# Fitting a minibinder to a viral tail protein

A tryptophan sits on one of the β-strands of this target, offering a partner both a broad aromatic ring and a stretch of backbone for hydrogen bonding. The target is a tail protein from a viral metagenome, and the partner was an 83-residue minibinder.

Target sequence: MVKSVERRYGWETTSFRNKEGVLHNTRGPAIKTDYGGGQWDRTWYASGLRHRAGGPAEENSDGRQWWYTHGKLHRTDGPAVTFPEGNAVGHQFWIDGVPYTKEAFDLQAALMNLQIA

Starting binder sequence: MKQIYIDKLADDFVDIIVIEDGEVISYRAAVELSKDNTLSVSRPRRAGSIEELSKEEAEEILEALKKWLKENGKEEIKLILKE

Computed backbone of the complex, before any changes:
Amino acid sequence: MVKSVERRYGWETTSFRNKEGVLHNTRGPAIKTDYGGGQWDRTWYASGLRHRAGGPAEENSDGRQWWYTHGKLHRTDGPAVTFPEGNAVGHQFWIDGVPYTKEAFDLQAALMNLQIA
Amino acid sequence: MKQIYIDKLADDFVDIIVIEDGEVISYRAAVELSKDNTLSVSRPRRAGSIEELSKEEAEEILEALKKWLKENGKEEIKLILKE
């Protein structure tokens, strides 16, 4: 795994890549940027695709979160895109790269949680 | 249909959210305000990437930022794309 550090605009970006040259890190975020002043972002990748099991695959110091599975926005137990209170873009719901209204998401999530044998 | 939102304008950066074809992407650009009220804006970079937007894409974002500044009573601020 190859580590790189870039400094630009006073920002420090650290990235990790596998032998194929794509972003990848099994031990933590594959790319992270320190903007100074307590501002940062972190993003998880598996083999070049945004991905994290059990948590958001992209997050920042302001509390914004994006949940990805294999490069697609995805979360079945809540919104896949979340913003801190007061953000104009509000929360968004995505399953396997498909956006849903809150109402459609609640129905779809309920159907996915049913196990009818 | 592309929608561009200015999420936050801070002293040294601007955060932008772009929604296109249902996908939500966050960008950040470095900014610097000069004494003559000119705000220099770097090419935005997607969070979690080292790739910068093209000049054409950055200009769309600057147009959105110009409208945002007007709506927030800061029309006197002039924008330039940092190269």

Every structure and binding outcome described here was predicted by computer, and none was measured.

That tryptophan is the target's Trp66. In the starting design, the binder's third strand ran past it, with Val24 hydrogen bonding to it through the backbone and Ser26 resting against it. Further along, the binder's Arg28 and Ala30 met an aromatic patch formed by the target's Tyr9, Trp11 and Tyr35, while a binder loop reached toward the target's Glu6, Arg8 and Arg50.

In each round, a script mutated the best design so far, called the current lead, and the variant was compared with it. All mutations were in the binder.

## Round 1: D15A

Replacing Asp15, on the binder's second strand, with alanine was predicted to be tolerated. The aspartate had formed a salt bridge with the target's Arg64, but it also sat near the target's negatively charged Asp62. Alanine made no consistent contact. Losing an attraction and a repulsion together may have evened out, although neighbors also shifted, with the binder's Lys8 now pairing with Asp62. The starting design remained the current lead.

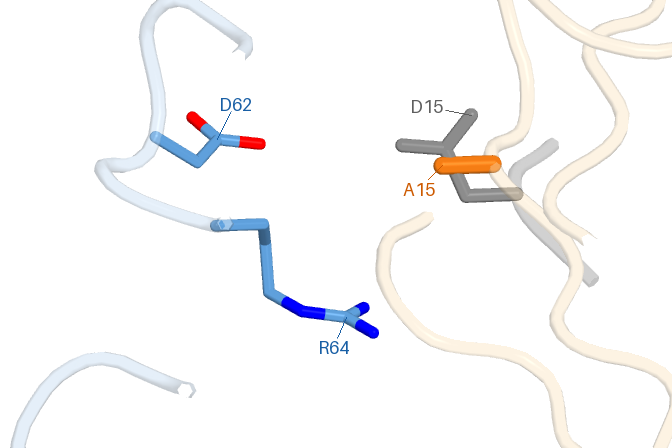
D15A beside the target's Asp62 and Arg64, with the old side chain in gray, the new one in orange and target residues in blue. Only one of the repeated predictions is pictured each time, with dashes for its possible hydrogen bonds; only those that persist from model to model count as bonds in the text.

## Round 2: R46S

The loop mutation R46S was predicted to be neutral, and it was not kept. Arg46 had hydrogen bonded to the target's Tyr68 and leaned against the target's Arg50, putting like charges close together. Serine only grazed Arg50, while the binder's Val24 picked up contacts with the target's Val81 and Trp94. The arginine's benefits may have been roughly offset by its charge.

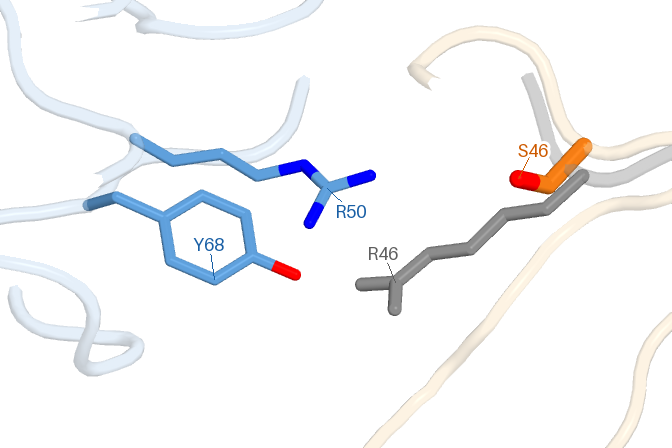
R46S with the target's Arg50 and Tyr68.

## Round 3: G22M and G48A

Changing two loop glycines, through G22M and G48A, was predicted to be tolerated. Where Gly22 had hardly reached the target, Met22 lay against its Trp94 and Pro99 and made a backbone hydrogen bond to its Gln92. Ala48 traded glycine's backbone hydrogen bond to the target's Tyr45 for bonds to the target's Asp41 and Thr43. The extra contacts brought no net gain, so the current lead stayed.

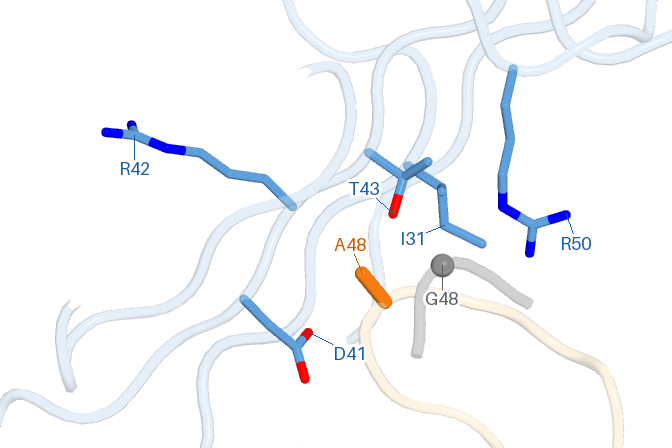
G48A among the target's Ile31, Asp41, Arg42, Thr43 and Arg50.

## Round 4: D7E

On the binder's first strand, D7E was predicted to make no real difference. Glutamate carries the same charge as aspartate on a slightly longer arm, and it preserved both the salt bridge to the target's Arg64 and the hydrogen bond to the target's Asn87. Those partners could apparently accommodate either length. Asp7 was retained.

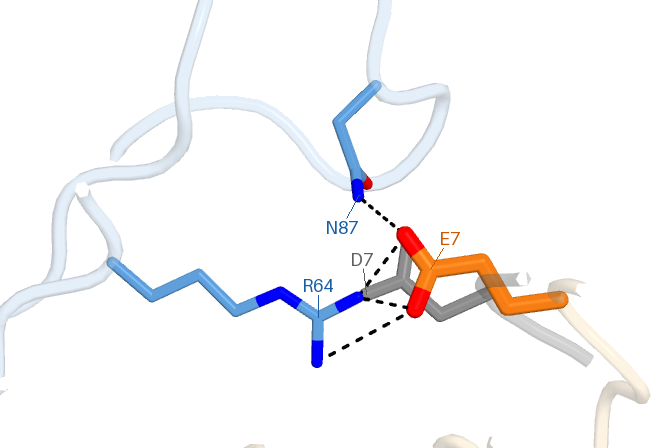
D7E next to the target's Arg64 and Asn87.

## Round 5: G48D and I50E

Together, G48D and I50E were predicted to be severely damaging, and both were discarded. In the current lead's loop, Gly48 hydrogen bonded through the backbone to the target's Tyr45, and Ile50 made a hydrophobic contact with the target's Ile31. The variant could not be placed reliably on the target, so its contacts are unknown. Burying carboxylates is costly and might explain the result, but neither mutation can be blamed individually.

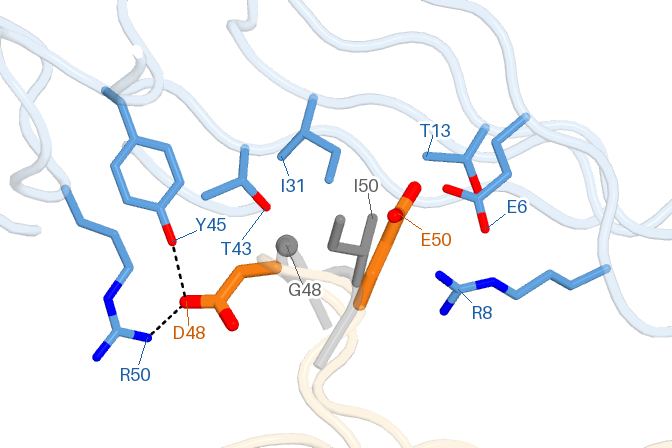
G48D and I50E with target residues including Ile31, Thr43, Tyr45 and Arg50.

## Round 6: D7E and E23I

D7E returned alongside E23I, a combination predicted to be tolerated. Glu7 again held on to the target's Arg64 and Asn87. On the binder's third strand, Glu23 had only brushed the target's Trp94, whereas isoleucine settled against it. A hydrophobic side chain is a natural neighbor for an indole ring, but the pair offered no clear advantage and was not carried forward.

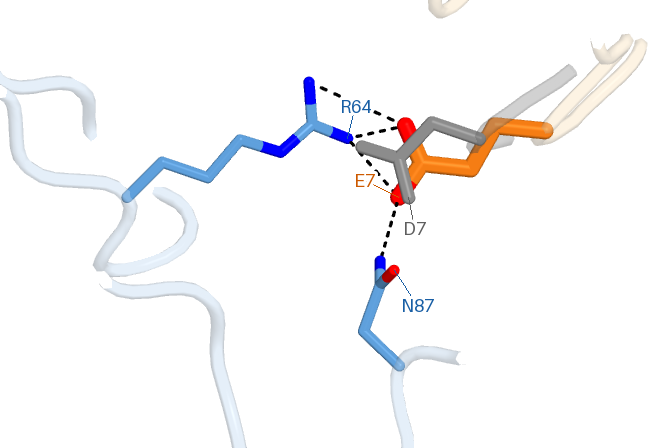
D7E with the target's Arg64 and Asn87.

## Round 7: D7H and S26Y

The prediction for D7H with S26Y was essentially neutral, leaving the current lead in place. His7 kept the hydrogen bond to the target's Asn87 but gave up the salt bridge with the target's Arg64. On the third strand, Tyr26 lay against Arg64 instead of hydrogen bonding to it as serine had, and it stayed in contact with the target's Trp66. Either those polar links mattered little, or the tyrosine's larger surface made up for them.

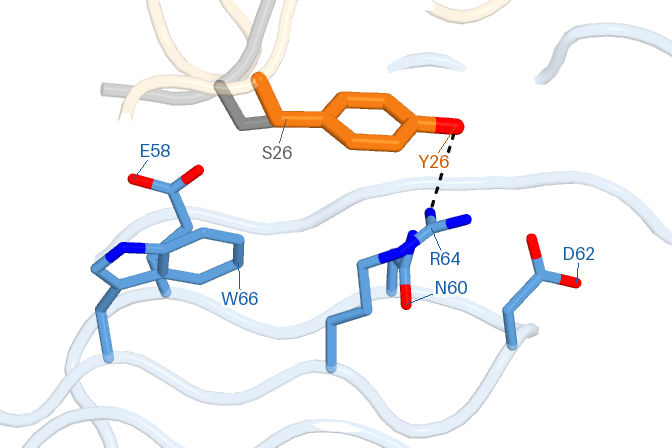
S26Y near the target's Glu58, Asn60, Asp62, Arg64 and Trp66.

## Round 8: I19Q and G48V

Combining I19Q with G48V was predicted to be highly damaging, and the pair was dropped. Position 19, on the second strand, made only glancing contact before and after. In the loop, Val48 pressed against the target's Thr43 and Glu58, and the backbone hydrogen bond to the target's Tyr45 disappeared. A β-branched residue restricts the backbone far more than glycine does, so valine may have distorted the loop, though the glutamine could also have contributed.

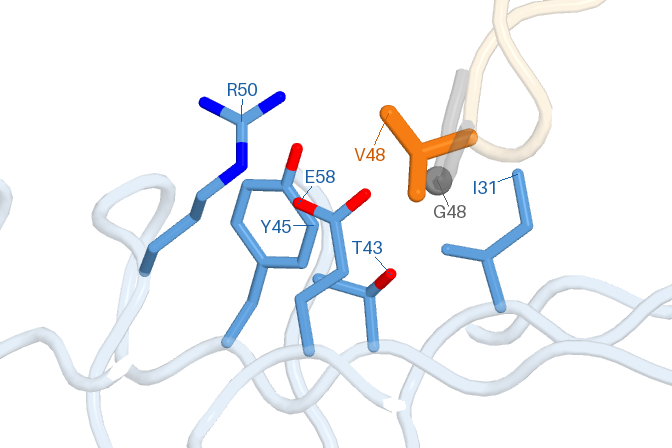
G48V among the target's Ile31, Thr43, Tyr45, Arg50 and Glu58.

## Round 9: E52Q

E52Q, which removed a negative charge from the binder's loop, was predicted to be tolerated. Glu52 had made a salt bridge with the target's Arg8 and a hydrogen bond with the target's Tyr9. Glutamine, similar in shape but uncharged, hydrogen bonded to both, suggesting that the charge itself was dispensable. The current lead was unchanged.

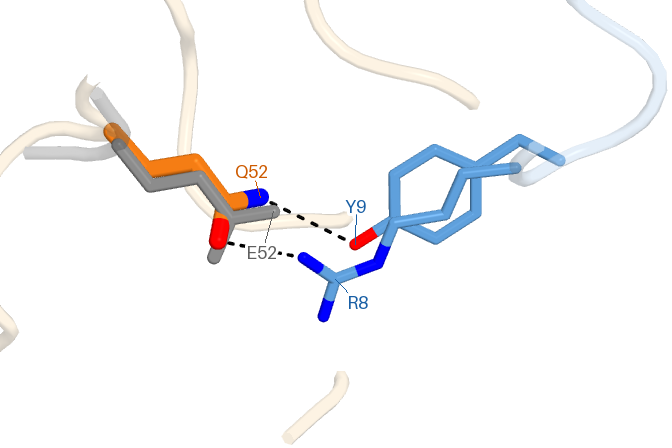
E52Q beside the target's Arg8 and Tyr9.

## Round 10: R28E and R45L

Replacing two arginines, through R28E and R45L, was predicted to be severely damaging. On the third strand, Arg28 had stretched across the target's Trp11 and Tyr35, while Arg45 in the loop formed a salt bridge with the target's Glu6. No trustworthy arrangement of the complex emerged for the variant. Leucine cannot form a salt bridge, and glutamate suits aromatic faces less well than arginine, so either change could have been responsible. Both arginines stayed.

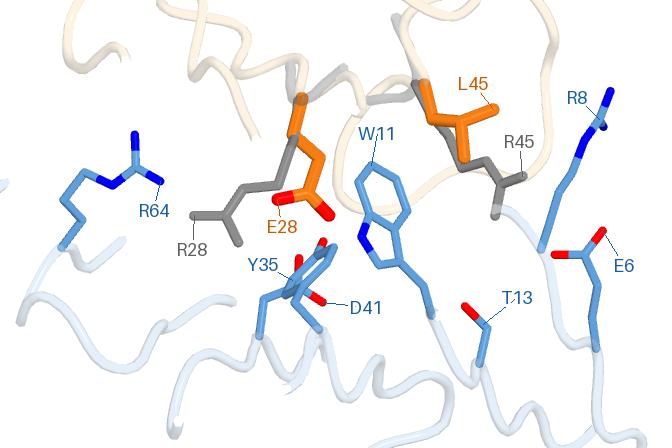
R28E and R45L, with the variant laid onto the earlier design's pose, near target residues including Glu6, Arg8, Trp11 and Tyr35.

## Round 11: S26V

The single mutation S26V was predicted to be advantageous, and the variant became the current lead. Ser26 had touched the target's Trp66 and hydrogen bonded to the target's Arg64. Valine gave up that bond, kept the tryptophan contact and also reached the target's Phe83. A compact hydrophobic side chain plausibly suited these aromatic neighbors, and valine's preference for β-strands may have helped as well.

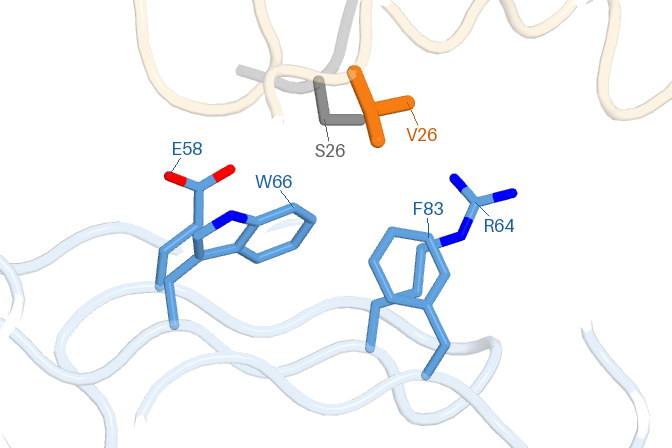
S26V with the target's Glu58, Arg64, Trp66 and Phe83.

## Round 12: E23A and E52D

Shortening two glutamates, through E23A and E52D, was predicted to be advantageous. In the current lead, Glu23 rested against the target's Trp94, and alanine kept that contact without the charge. Asp52 lost the salt bridge to the target's Arg8 and scarcely reached it, while the binder's Arg45 moved against Arg8 despite their like charges. The salt bridge between the binder's Asp15 and the target's Arg64 also went. These contacts do not readily explain the gain. Both mutations joined Val26 in the current lead.

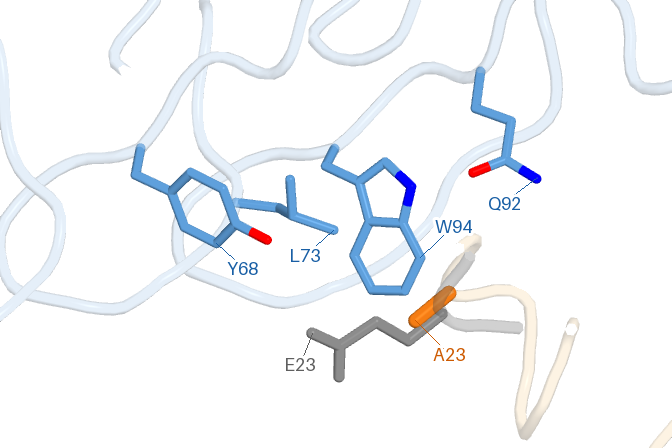
E23A near the target's Tyr68, Leu73, Gln92 and Trp94.

## Round 13: G48W and K82M

G48W paired with K82M was predicted to be strongly damaging, and neither was kept. Trp48 spread over a wide area of the target, including Asp41, Thr43, Glu58 and Trp66, but the loop lost its backbone hydrogen bonds to the target's Tyr45 and Arg50. Near the binder's C-terminus, Met82 largely lost the contact that lysine had made with the target's Tyr9. The bulky indole may have pushed the loop out of position, although this round could not separate the two effects.

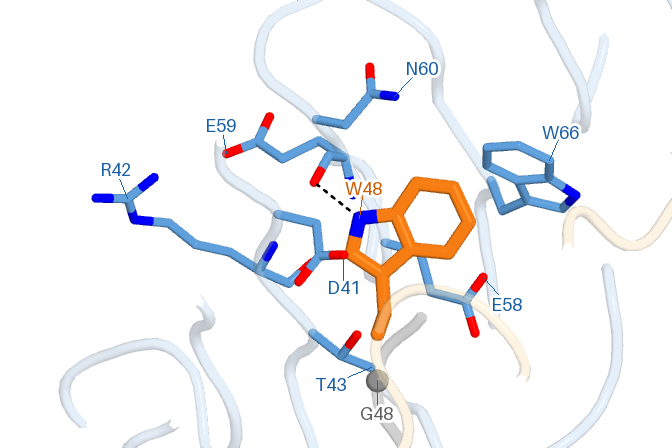
G48W with target residues including Asp41, Thr43, Glu58, Asn60 and Trp66.

## Round 14: V26S and I50V

Restoring serine with V26S while trimming the loop with I50V was predicted to be advantageous. Ser26 still touched the target's Trp66 but no longer its Phe83. Val50 only skimmed the target's Arg17 and Ile31, where isoleucine had sat firmly against Ile31. The thinner contacts do not account for the improvement. Since valine had beaten serine in round 11, it is tempting to credit I50V, but that mutation was never tried alone. The variant became the current lead.

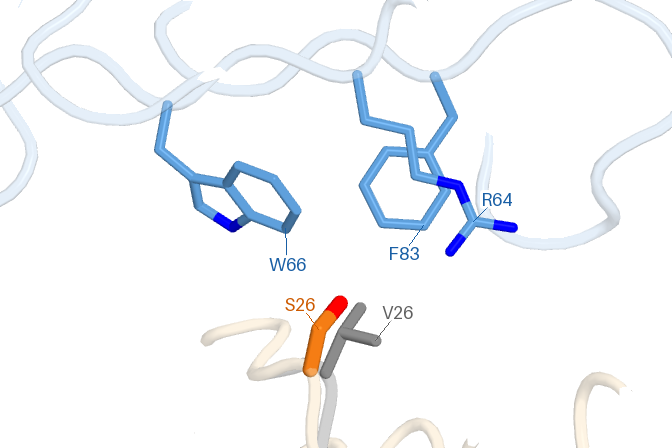
V26S beside the target's Arg64, Trp66 and Phe83.

## Round 15: I19T

On the second strand, I19T was predicted to be damaging. Threonine actually made closer contact with the target's Val89 than isoleucine had, while the binder's Asp15 came near the like-charged Asp62 of the target. That repulsion might have contributed, or a polar residue may have supported the binder's own fold less well, which would also fit the glutamine in round 8. Ile19 stayed.

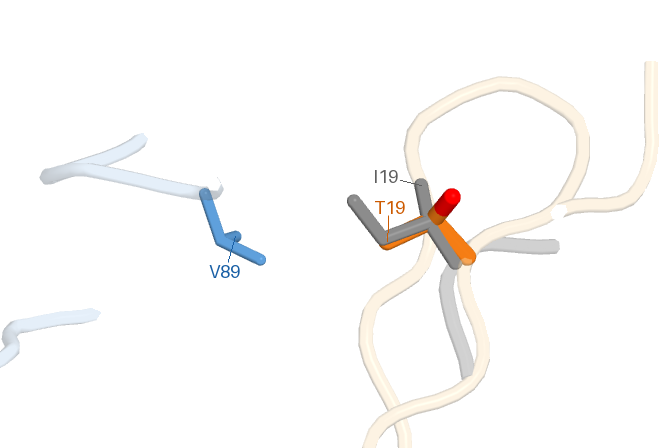
I19T next to the target's Val89.

## Round 16: I17W and A30G

The strand mutations I17W and A30G were predicted to be very damaging together, and they were set aside. Ile17 had contacted the target's Phe83, and tryptophan extended that reach to the target's Arg64, Asn87 and Val89. Meanwhile, glycine removed the methyl group with which Ala30 had nestled against the target's Tyr9 and Trp11. Crowding at position 17, lost packing at position 30 and a floppier third strand are all plausible causes.

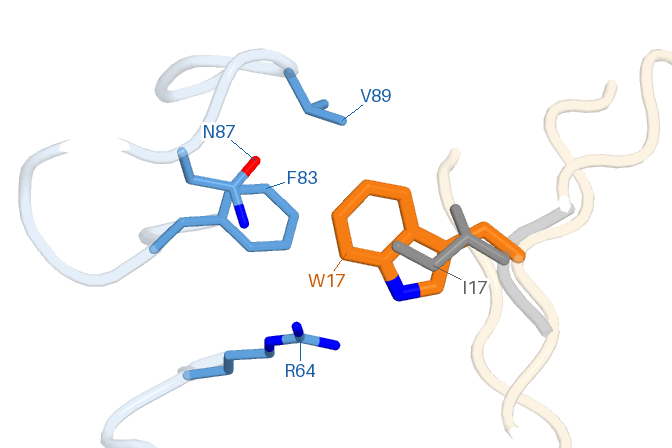
I17W among the target's Arg64, Phe83, Asn87 and Val89.

## Round 17: G48F

Made on its own, G48F was predicted to be severely damaging. Phenylalanine covered much the same target surface as tryptophan had, including Asp41, Thr43, Glu58 and Trp66. Again, backbone hydrogen bonds vanished, from position 48 to the target's Tyr45 and from the binder's Ala47 to the target's Arg50. Here the loss could be assigned to position 48, where a large side chain probably forced the loop into a poorer arrangement. Glycine was retained.

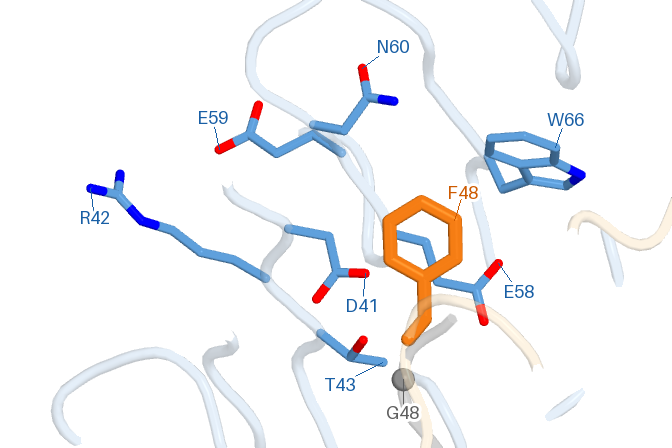
G48F with target residues including Asp41, Thr43, Glu58, Asn60 and Trp66.

## Round 18: F13D and R45Q

The variant carrying F13D and R45Q was predicted to be heavily damaged and did not replace the current lead. On the second strand, Phe13 had rested against the target's Gln39, whereas aspartate merely grazed the target's Trp11. Gln45 lost the salt bridge to the target's Glu6, and the binder's Arg28 lost a hydrogen bond to Gln39. As in round 10, removing Arg45 coincided with a large setback, but again it was not the only change.

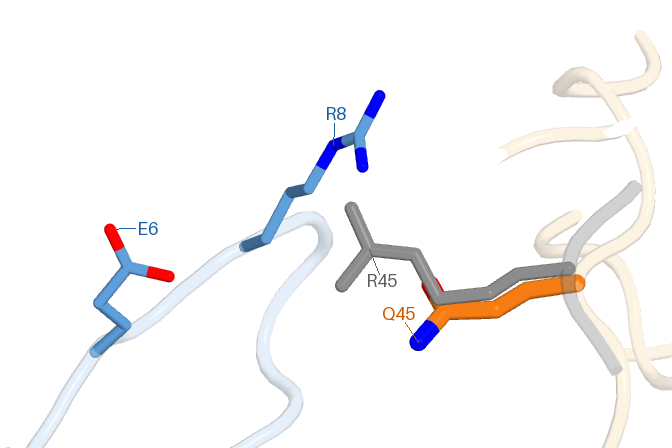
R45Q beside the target's Glu6 and Arg8.

## Round 19: F13L

F13L alone was predicted to be strongly damaging, so phenylalanine stayed. Leucine left the target's Gln39 and settled against the target's Trp11 and Tyr35, the same rings that the binder's Arg28 used. The hydrogen bond from Arg28 to Gln39 disappeared, just as in round 18. Hydrophobicity alone was evidently not enough, and the flat phenyl ring may have helped to keep those two residues aligned.

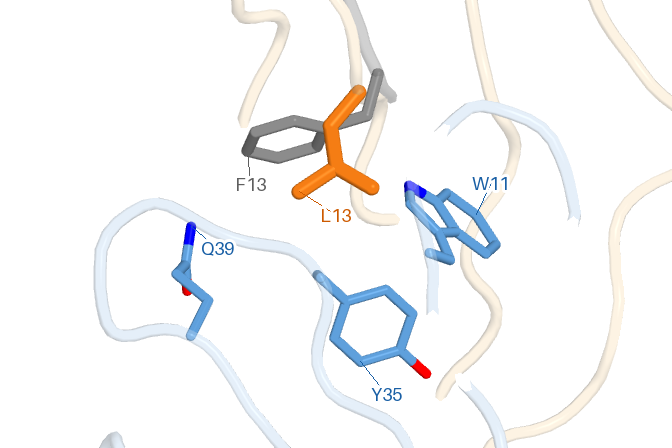
F13L with the target's Trp11, Tyr35 and Gln39.

## The resulting design

The best design overall came from round 14 and was predicted to be a large improvement on the start. It carried E23A, I50V and E52D, with position 26 back at its original serine.

Final binder sequence: MKQIYIDKLADDFVDIIVIEDGAVISYRAAVELSKDNTLSVSRPRRAGSVEDLSKEEAEEILEALKKWLKENGKEEIKLILKE

Its interface was modelled with confidence and ran from the target's Trp94 and Phe83, past Trp66, to Tyr9 and Trp11, with the binder's loop meeting the target's Glu6, Tyr45 and Arg50.

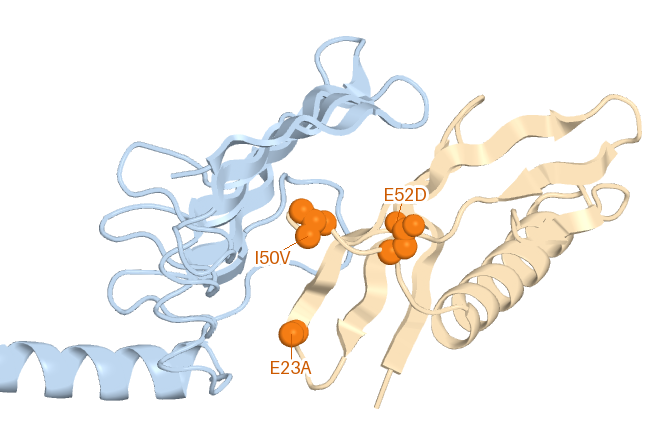
The whole final complex, with the target in pale blue, the binder in pale orange and side chains that differ from the start as orange spheres.

## What this target wants from a binder

The predictions favor a strand laid along the target's aromatic residues. In the best design, the binder's Ala23 met Trp94, Val24 hydrogen bonded through the backbone to Trp66, Arg28 lay across Trp11 and Tyr35, and Ala30 fitted against Tyr9 and Trp11. Serine and valine both served at position 26. On the binder's second strand, the predictions favor phenylalanine at 13, facing the target's Gln39, and isoleucine at 19. The case for keeping Ile17, Arg28, Ala30 and the loop's Arg45 rests on paired mutations and is less certain.

In the loop, the predictions favor a very small residue at 48, where glycine kept the backbone bond to the target's Tyr45 and alanine was tolerated. The shorter Val50 and Asp52 each arrived in an advantageous pair. Salt bridges from binder positions 7, 15 and 52 appeared optional.

The changes to avoid are bulk at 48, leucine in place of the ring at 13, a polar residue at 19 and acidic residues at 48 and 50 together. Several variants that touched more of the target fared worse, so the predictions favor side chains that preserve the fit of the strands and loop over ones that simply cover more surface.